Mutations in a minibinder against acyl carrier protein

The target was acyl carrier protein: MQDNEIFEKVQDIVAEQLGIEKTIVTREANFSSDLGADSLDTVELVMAIEEKFAIEIPDEDAEKITNLSEVVDFIKSKLNTISV

The starting minibinder was: SRARRRRLRRRIRILLRPRRFFKREYKRARAEGSPGAAELEEIIEYLERIIVQLLEELEEVKAEEAAEQ

The predicted pose of the binder on its target:
Amino acid sequence: MQDNEIFEKVQDIVAEQLGIEKTIVTREANFSSDLGADSLDTVELVMAIEEKFAIEIPDEDAEKITNLSEVVDFIKSKLNTISV
Amino acid sequence: SRARRRRLRRRIRILLRPRRFFKREYKRARAEGSPGAAELEEIIEYLERIIVQLLEELEEVKAEEAAEQ
Repeated sequence: MQDNEIFEKVQDIVAEQLGIEKTIVTREANFSSDLGADSLDTVELVMAIEEKFAIEIPDEDAEKITNLSEVVDFIKSKLNTISV
Repeated sequence: SRARRRRLRRRIRILLRPRRFFKREYKRARAEGSPGAAELEEIIEYLERIIVQLLEELEEVKAEEAAEQ
């Protein structure tokens, strides 16, 4: 799965979940400070991503994720490891 | 324990959706100065307490599974 495809899918999830415009959900956007996500919004986001991409995100990796670029990189890494 | 993990995740997911709905309603009510904001805040806090409890249980189950390795 290509980087842009992953980004667009994550962007769609975040925009819908937070009720915000996709245009402000940029690669550099910080979920908390820029997009207004609280800790439970982050839990919901992680669960939605795990479901969408059929991956597991360990808590230690979820703690490190602060912006979309980091999420996309993590997903890319997991999908490459799972690939058949 | 895998069945318990799946049930906990499902319950958490089911509760997160109405929480998100009520948070949006709360923001609207607060922006408008509507008197219903306090009741919405109480509903949100109730849901959050349940969700946090379920998340703690989920972490215990995940730790038990990891220890079985």

All structures and changes in binding described here came from computation, not from measurement.

Mutant 1. Versus the starting design, R5N+K62H was predicted to bind about equally well. Binder R5, in helix 1, had formed a salt bridge with target E56, and binder K62, in helix 2, with target D59. N5 made no lasting contact and H62 only grazed D59. These charge pairs therefore seemed dispensable, as salt bridges exposed to water often are. The starting design remained the running best.

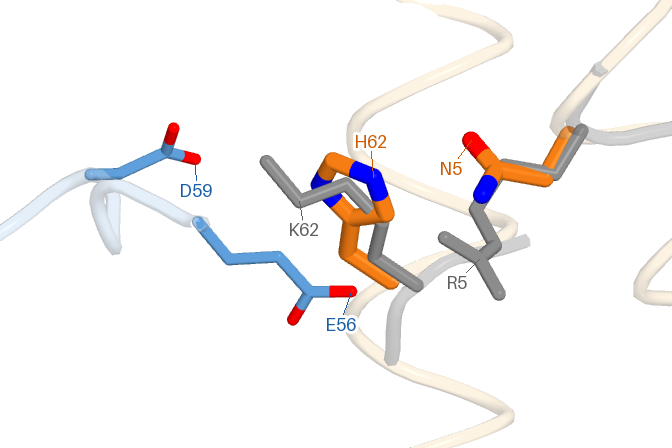
Binder R5N+K62H near target E56 and D59, with old side chains in gray, new ones in orange and target residues in blue. Throughout, dashed lines are the polar contacts of just the one model drawn; the text goes by what most predictions agree on, which may be fewer bonds.

Mutant 2. With I12D in the binder, affinity for the target was predicted to fall steeply. I12, in helix 1, had rested against target M47, whereas the mutant could not be placed on the target with confidence. Aspartate is short, charged and costly to remove from water, so it was probably a poor partner for the nonpolar methionine, especially on an already acidic surface. I12 was retained.

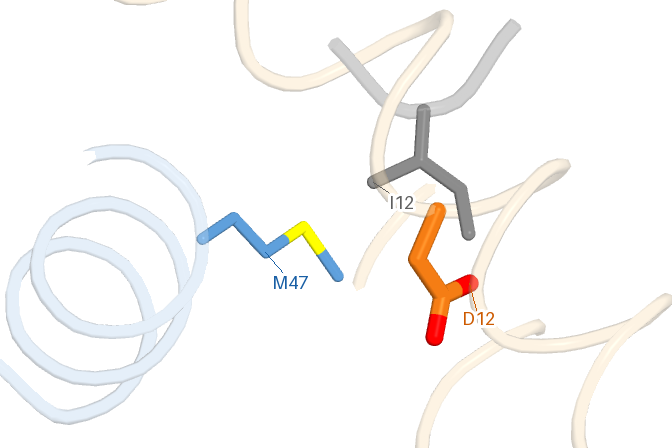
Binder I12D shown with target M47.

Mutant 3. For the binder carrying P18R, the modelled association with the target was favored over the running best. Neither proline nor arginine at this helix 1 position held a steady contact with the target, so the contacts did not explain the gain. Removing a proline may have steadied the helix by restoring a backbone hydrogen bond, and the added positive charge may have suited the acidic target. P18R was carried forward in the new running best.

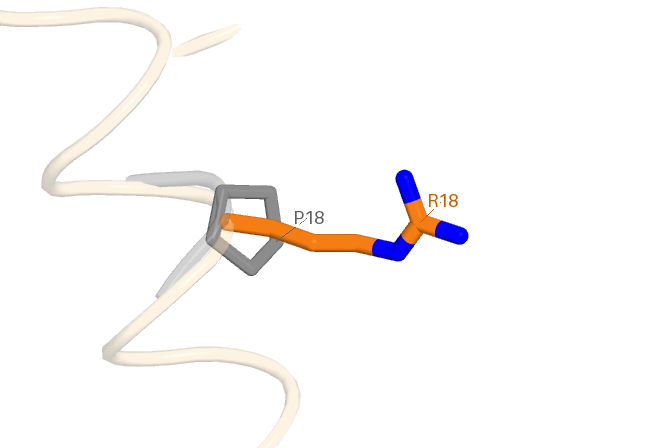
Binder P18R, with no target residue near enough to be drawn.

Mutant 4. Versus the running best, L58E was predicted to bind far worse. Binder L58, in helix 2, had only brushed target M47, yet the glutamate mutant had no reliable bound arrangement. So light a contact hardly accounted for so large a loss. The leucine may have helped hold the binder's helices together, or a negative charge may have been unwelcome near the methionine and its acidic neighbors. The mutation was dropped.

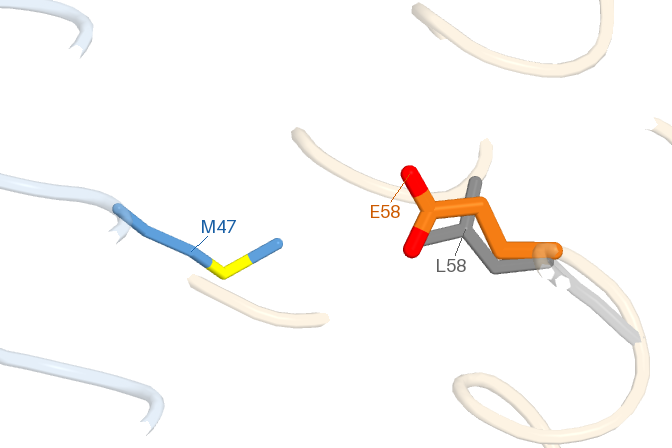
Binder L58E beside target M47, with the mutant laid onto the earlier design's pose.

Mutant 5. When the binder carried L16N, its computed affinity dropped sharply. L16, in helix 1, had lain against target L40 and E44. Asparagine still touched E44 and hydrogen-bonded to target D41 and E44, but gave up L40. Nearby, binder R20 gained contact with target L18 and a salt bridge to D41, while binder K23 lost its bridge to D41, and binder R9 and R13 came away from target M47. The new polar bonds apparently could not repay the lost nonpolar packing and the rearrangement around it. L16 stayed.

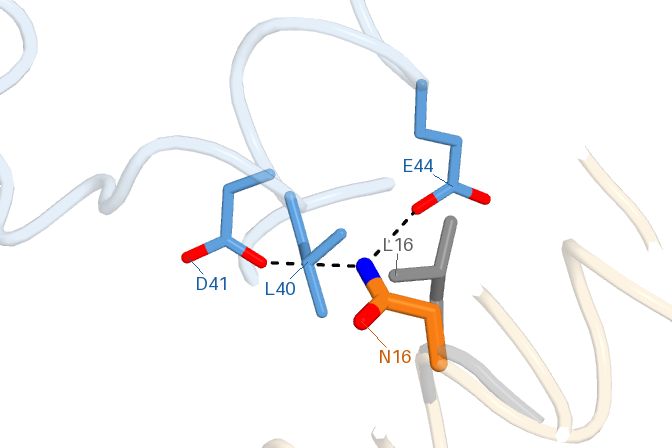
Binder L16N with target L40, D41 and E44, the old binder superimposed on the new pose.

Mutant 6. For the binder carrying R19A, association was predicted to be strongly disfavored relative to the running best. R19, in helix 1, had formed salt bridges with target D38 and D41 while leaning on target L40. Arginine suits such a site because it has a positive tip on a long, partly nonpolar stem. Alanine offers neither the charge nor the reach, which probably explained why no dependable pose emerged. R19 was kept.

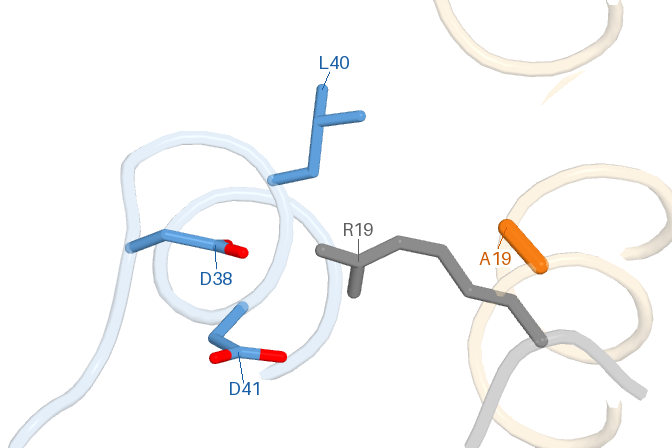
Binder R19A shown with target D38, L40 and D41.

Mutant 7. Versus the running best, R13M+E59R was predicted to bind better. In helix 1, binder R13 had touched target M47 and paired with target E51; methionine gave up the salt bridge and lay against target M47 and A48. In helix 2, binder E59 had sat close to the like charge of target D59, and arginine turned that encounter into a salt bridge. Binder E48 also ceased to sit close to target D38. This mutant alone could not show which mutation mattered, and both joined P18R in the new running best.

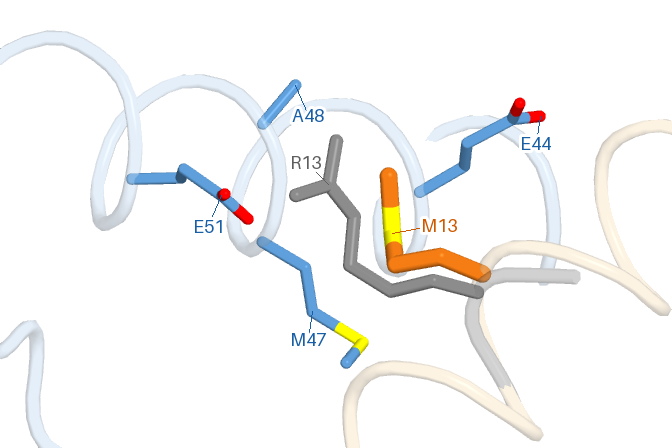
Binder R13M among target E44, M47, A48 and E51.

Mutant 8. With M13R+R24F in the binder, affinity was predicted to hold roughly steady. The restored R13 kept contact with target M47 and A48 and regained the salt bridge to target E51. Binder R24, in helix 1, had hydrogen-bonded to the backbone of target E16 and Q17, whereas phenylalanine settled against target L18 and G19. Binder E48 again approached the like charge of target D38. The exchanges seemed either small or mutually offsetting, and neither mutation was adopted.

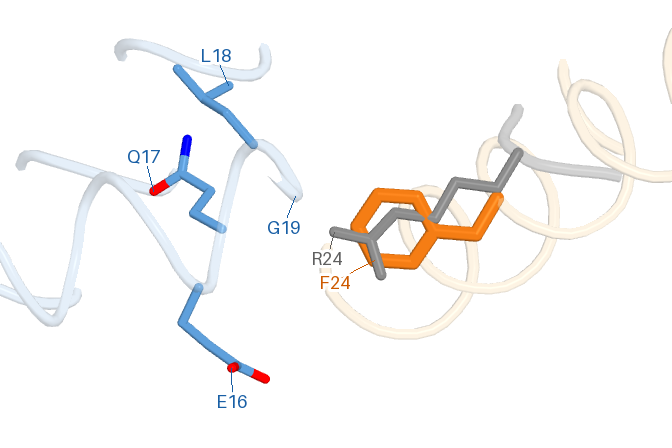
Binder R24F beside target E16, Q17, L18 and G19.

Mutant 9. For the binder carrying M13R+Y46E, the computed association was on par with the running best. R13 again reached target E51 while lying against M47 and A48, and binder R9 gained packing against target E50. Binder position 46, in helix 2, had no persistent target contact as either tyrosine or glutamate. An added negative charge thus seemed tolerable away from the interface, at least alongside the restored arginine. The running best was unchanged.

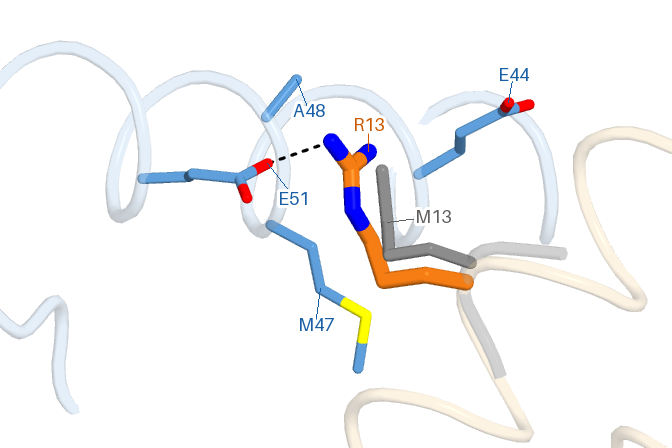
Binder M13R with target E44, M47, A48 and E51.

Mutant 10. Versus the running best, R49P bound about equally well in the prediction. Binder position 49, in helix 2, did not steadily engage the target before or after, although binder R20 lost a salt bridge to target E16. Proline usually disturbs a helix, and the contacts did not reveal why it cost so little here. The mutation was not carried forward.

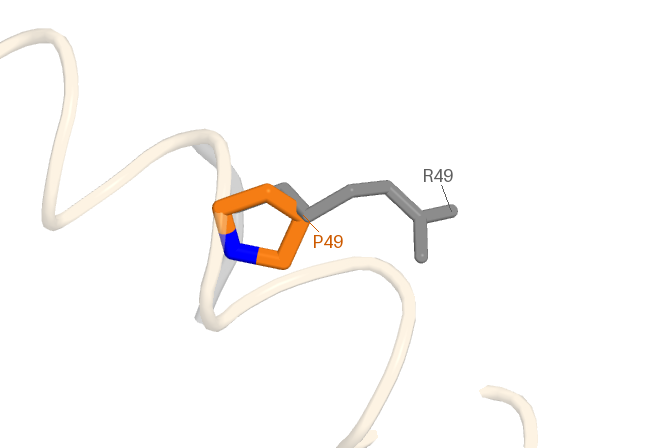
Binder R49P, with no target residue within drawing distance.

Mutant 11. When the binder carried M13R alone, its predicted affinity stayed about level. Arginine kept the contact with target M47, lost that with A48 and recovered the salt bridge to E51. Both side chains are long and flexible enough to cover a methionine, which may have been what this position chiefly needed. Because this mutant undid R13M while retaining E59R, it pointed to the charge reversal opposite target D59 as the main source of the gain in mutant 7. The running best kept M13.

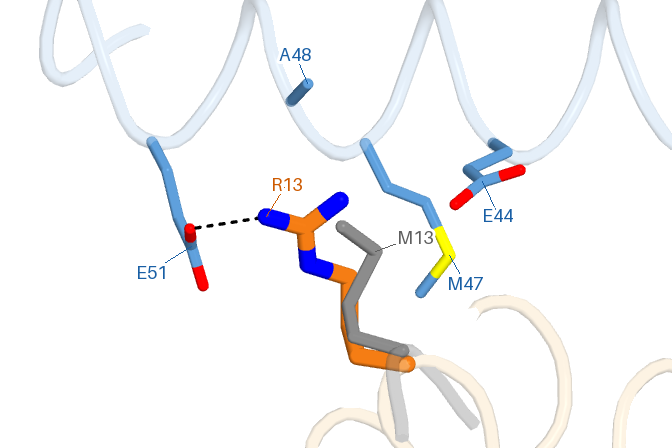
Binder M13R facing target E44, M47, A48 and E51.

Mutant 12. For the binder carrying M13R+G36E, the modelled association roughly matched that of the running best. R13 touched target M47 and A48, as methionine had, and added its salt bridge to target E51. Binder G36 lay in a loop, and neither it nor the glutamate made a stable contact with the target. Since M13R alone had been neutral, the loop mutation appeared to matter little as well. Neither was kept.

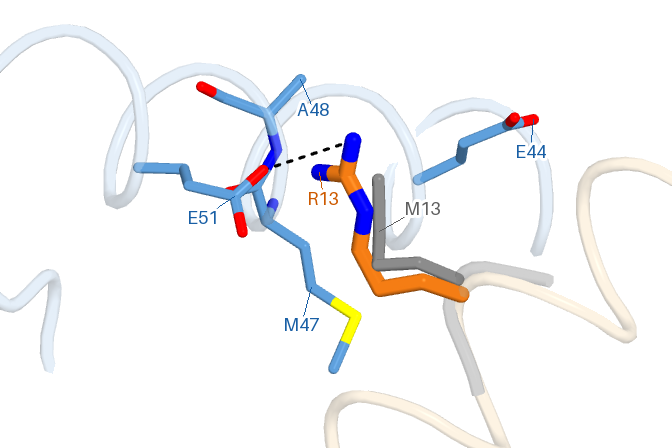
Binder M13R near target E44, M47, A48 and E51.

Mutant 13. Versus the running best, R19F+E48L was predicted to bind much more weakly. F19 preserved the contact with target L40 but lost the salt bridges to target D38 and D41. In helix 2, binder E48 had rested on L40, which leucine scarcely reached. Binder K23 also lost its bridge to D41, and binder R20 lost its bridge to target E16 and its packing against E44, gaining a hydrogen bond to the backbone of target Q17. Together with R19A, this suggested that binder position 19 needed positive charge and not merely bulk, though E48L may have shared the blame. Both mutations were discarded.

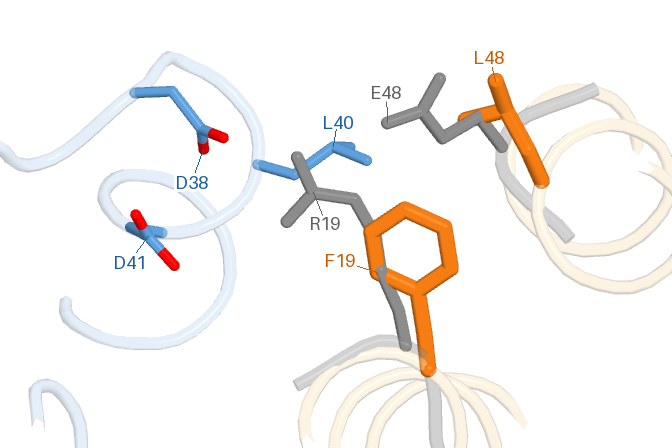
Binder R19F+E48L around target D38, L40 and D41.

Mutant 14. With R24M+L55D in the binder, affinity was expected to fall a long way. R24 had bonded to the backbone of target E16 and Q17, and L55, in helix 2, had sat against target V43. The mutant's placement was too uncertain for new contacts to be read. Methionine cannot donate arginine's side-chain hydrogen bonds, and aspartate put a charge where leucine had met a nonpolar valine. Either could have contributed, and the running best stood.

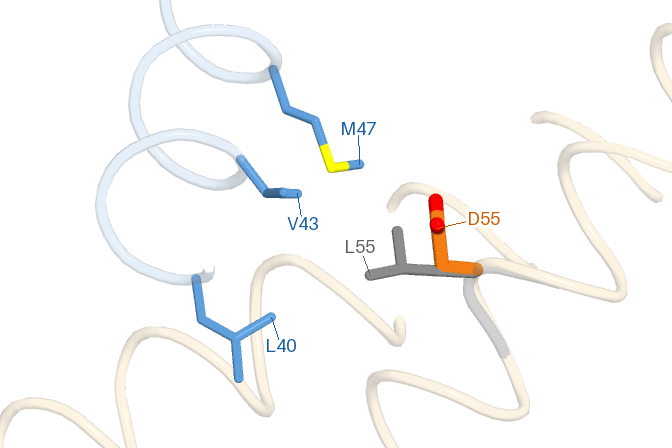
Binder L55D with target L40, V43 and M47, the mutant overlaid on the earlier design's pose.

Mutant 15. For the binder carrying E56P, association was predicted to be on par with the running best. Binder E56, in helix 2, had no sustained contact with the target, and neither did the proline. Elsewhere, binder R20 stopped packing against target E44, at no evident cost. As with binder position 49, this side chain seemed to contribute little to the interface. The mutation was left out.

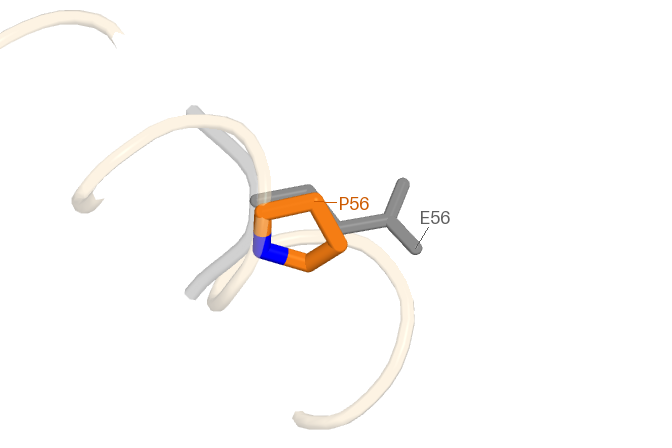
Binder E56P, with no target residue close enough to appear.

Mutant 16. Versus the running best, E48D was computed to bind about as well. The shorter aspartate kept the negative charge and still lay against target L40, while binder M13 lost its contact with target A48. The exact length of the acidic side chain at this helix 2 position therefore appeared unimportant. The binder kept E48.

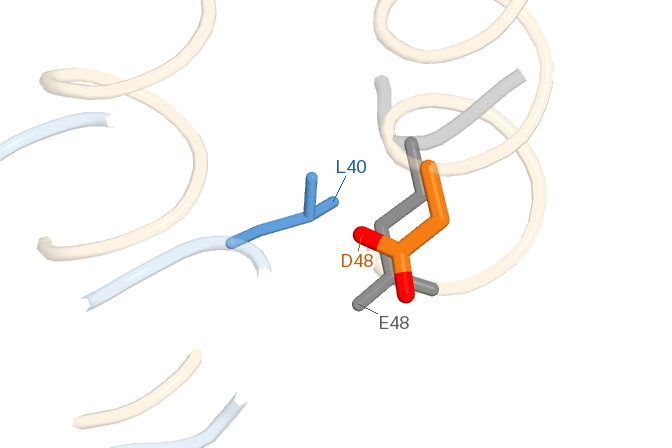
Binder E48D next to target L40.

Mutant 17. When the binder carried R24F alone, its modelled affinity held about steady. Hydrogen bonds to the backbone of target E16 and Q17 again gave way to packing against target L18 and G19, and binder R20 no longer lay against target E44. The aromatic contact apparently made up for the polar ones. This tolerance made L55D the likelier cause of the loss in mutant 14, although methionine at binder position 24 was never tried alone. R24F was not adopted.

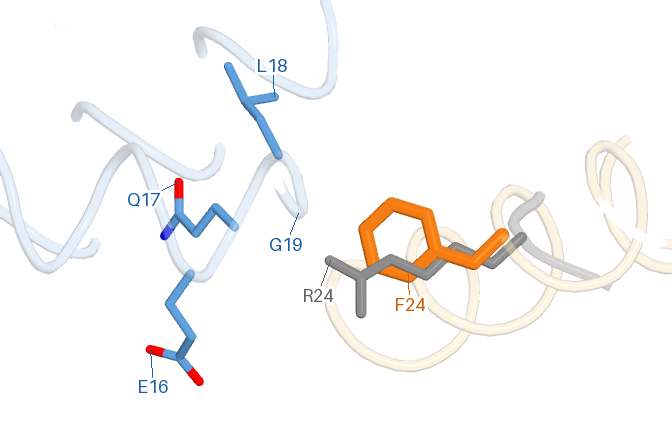
Binder R24F shown with target E16, Q17, L18 and G19.

The best design overall was mutant 7, which carried R13M+P18R+E59R relative to the start. It was predicted to bind far better than the starting design, and its interface was modelled with confidence. Its sequence was: SRARRRRLRRRIMILLRRRRFFKREYKRARAEGSPGAAELEEIIEYLERIIVQLLEELREVKAEEAAEQ

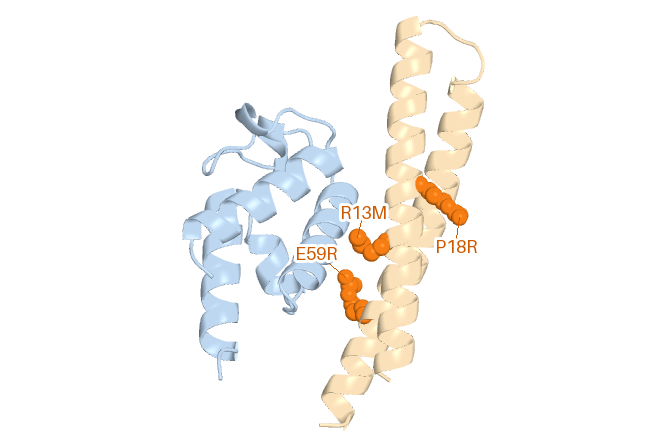
The whole final complex, with the target in pale blue, the binder in pale orange and the side chains of R13M+P18R+E59R as orange spheres.

For this target, the predictions favored a binder with nonpolar contacts flanked by positive charge. Helix 1 carried most of the interface. It called for hydrophobic side chains at binder I12, against target M47, and at binder L16, against target L40 and E44, along with arginine at binder position 19 to span target D38, L40 and D41. Binder R9, R20 and K23 supplied further salt bridges but were never mutated. In helix 2, the predictions favored leucine at binder position 58, probably leucine at 55 against target V43, and arginine at 59 opposite target D59. Arginine was also preferred to proline at binder position 18, despite making no steady contact.

There was more freedom at binder position 13 (methionine or arginine), 24 (arginine or phenylalanine) and 48 (glutamate or aspartate), and the salt bridges from binder R5 and K62 appeared optional. The predictions argued against putting acidic or small polar side chains in place of the binder's hydrophobic contacts, removing the arginine at binder position 19, or leaving a negative charge facing target D59.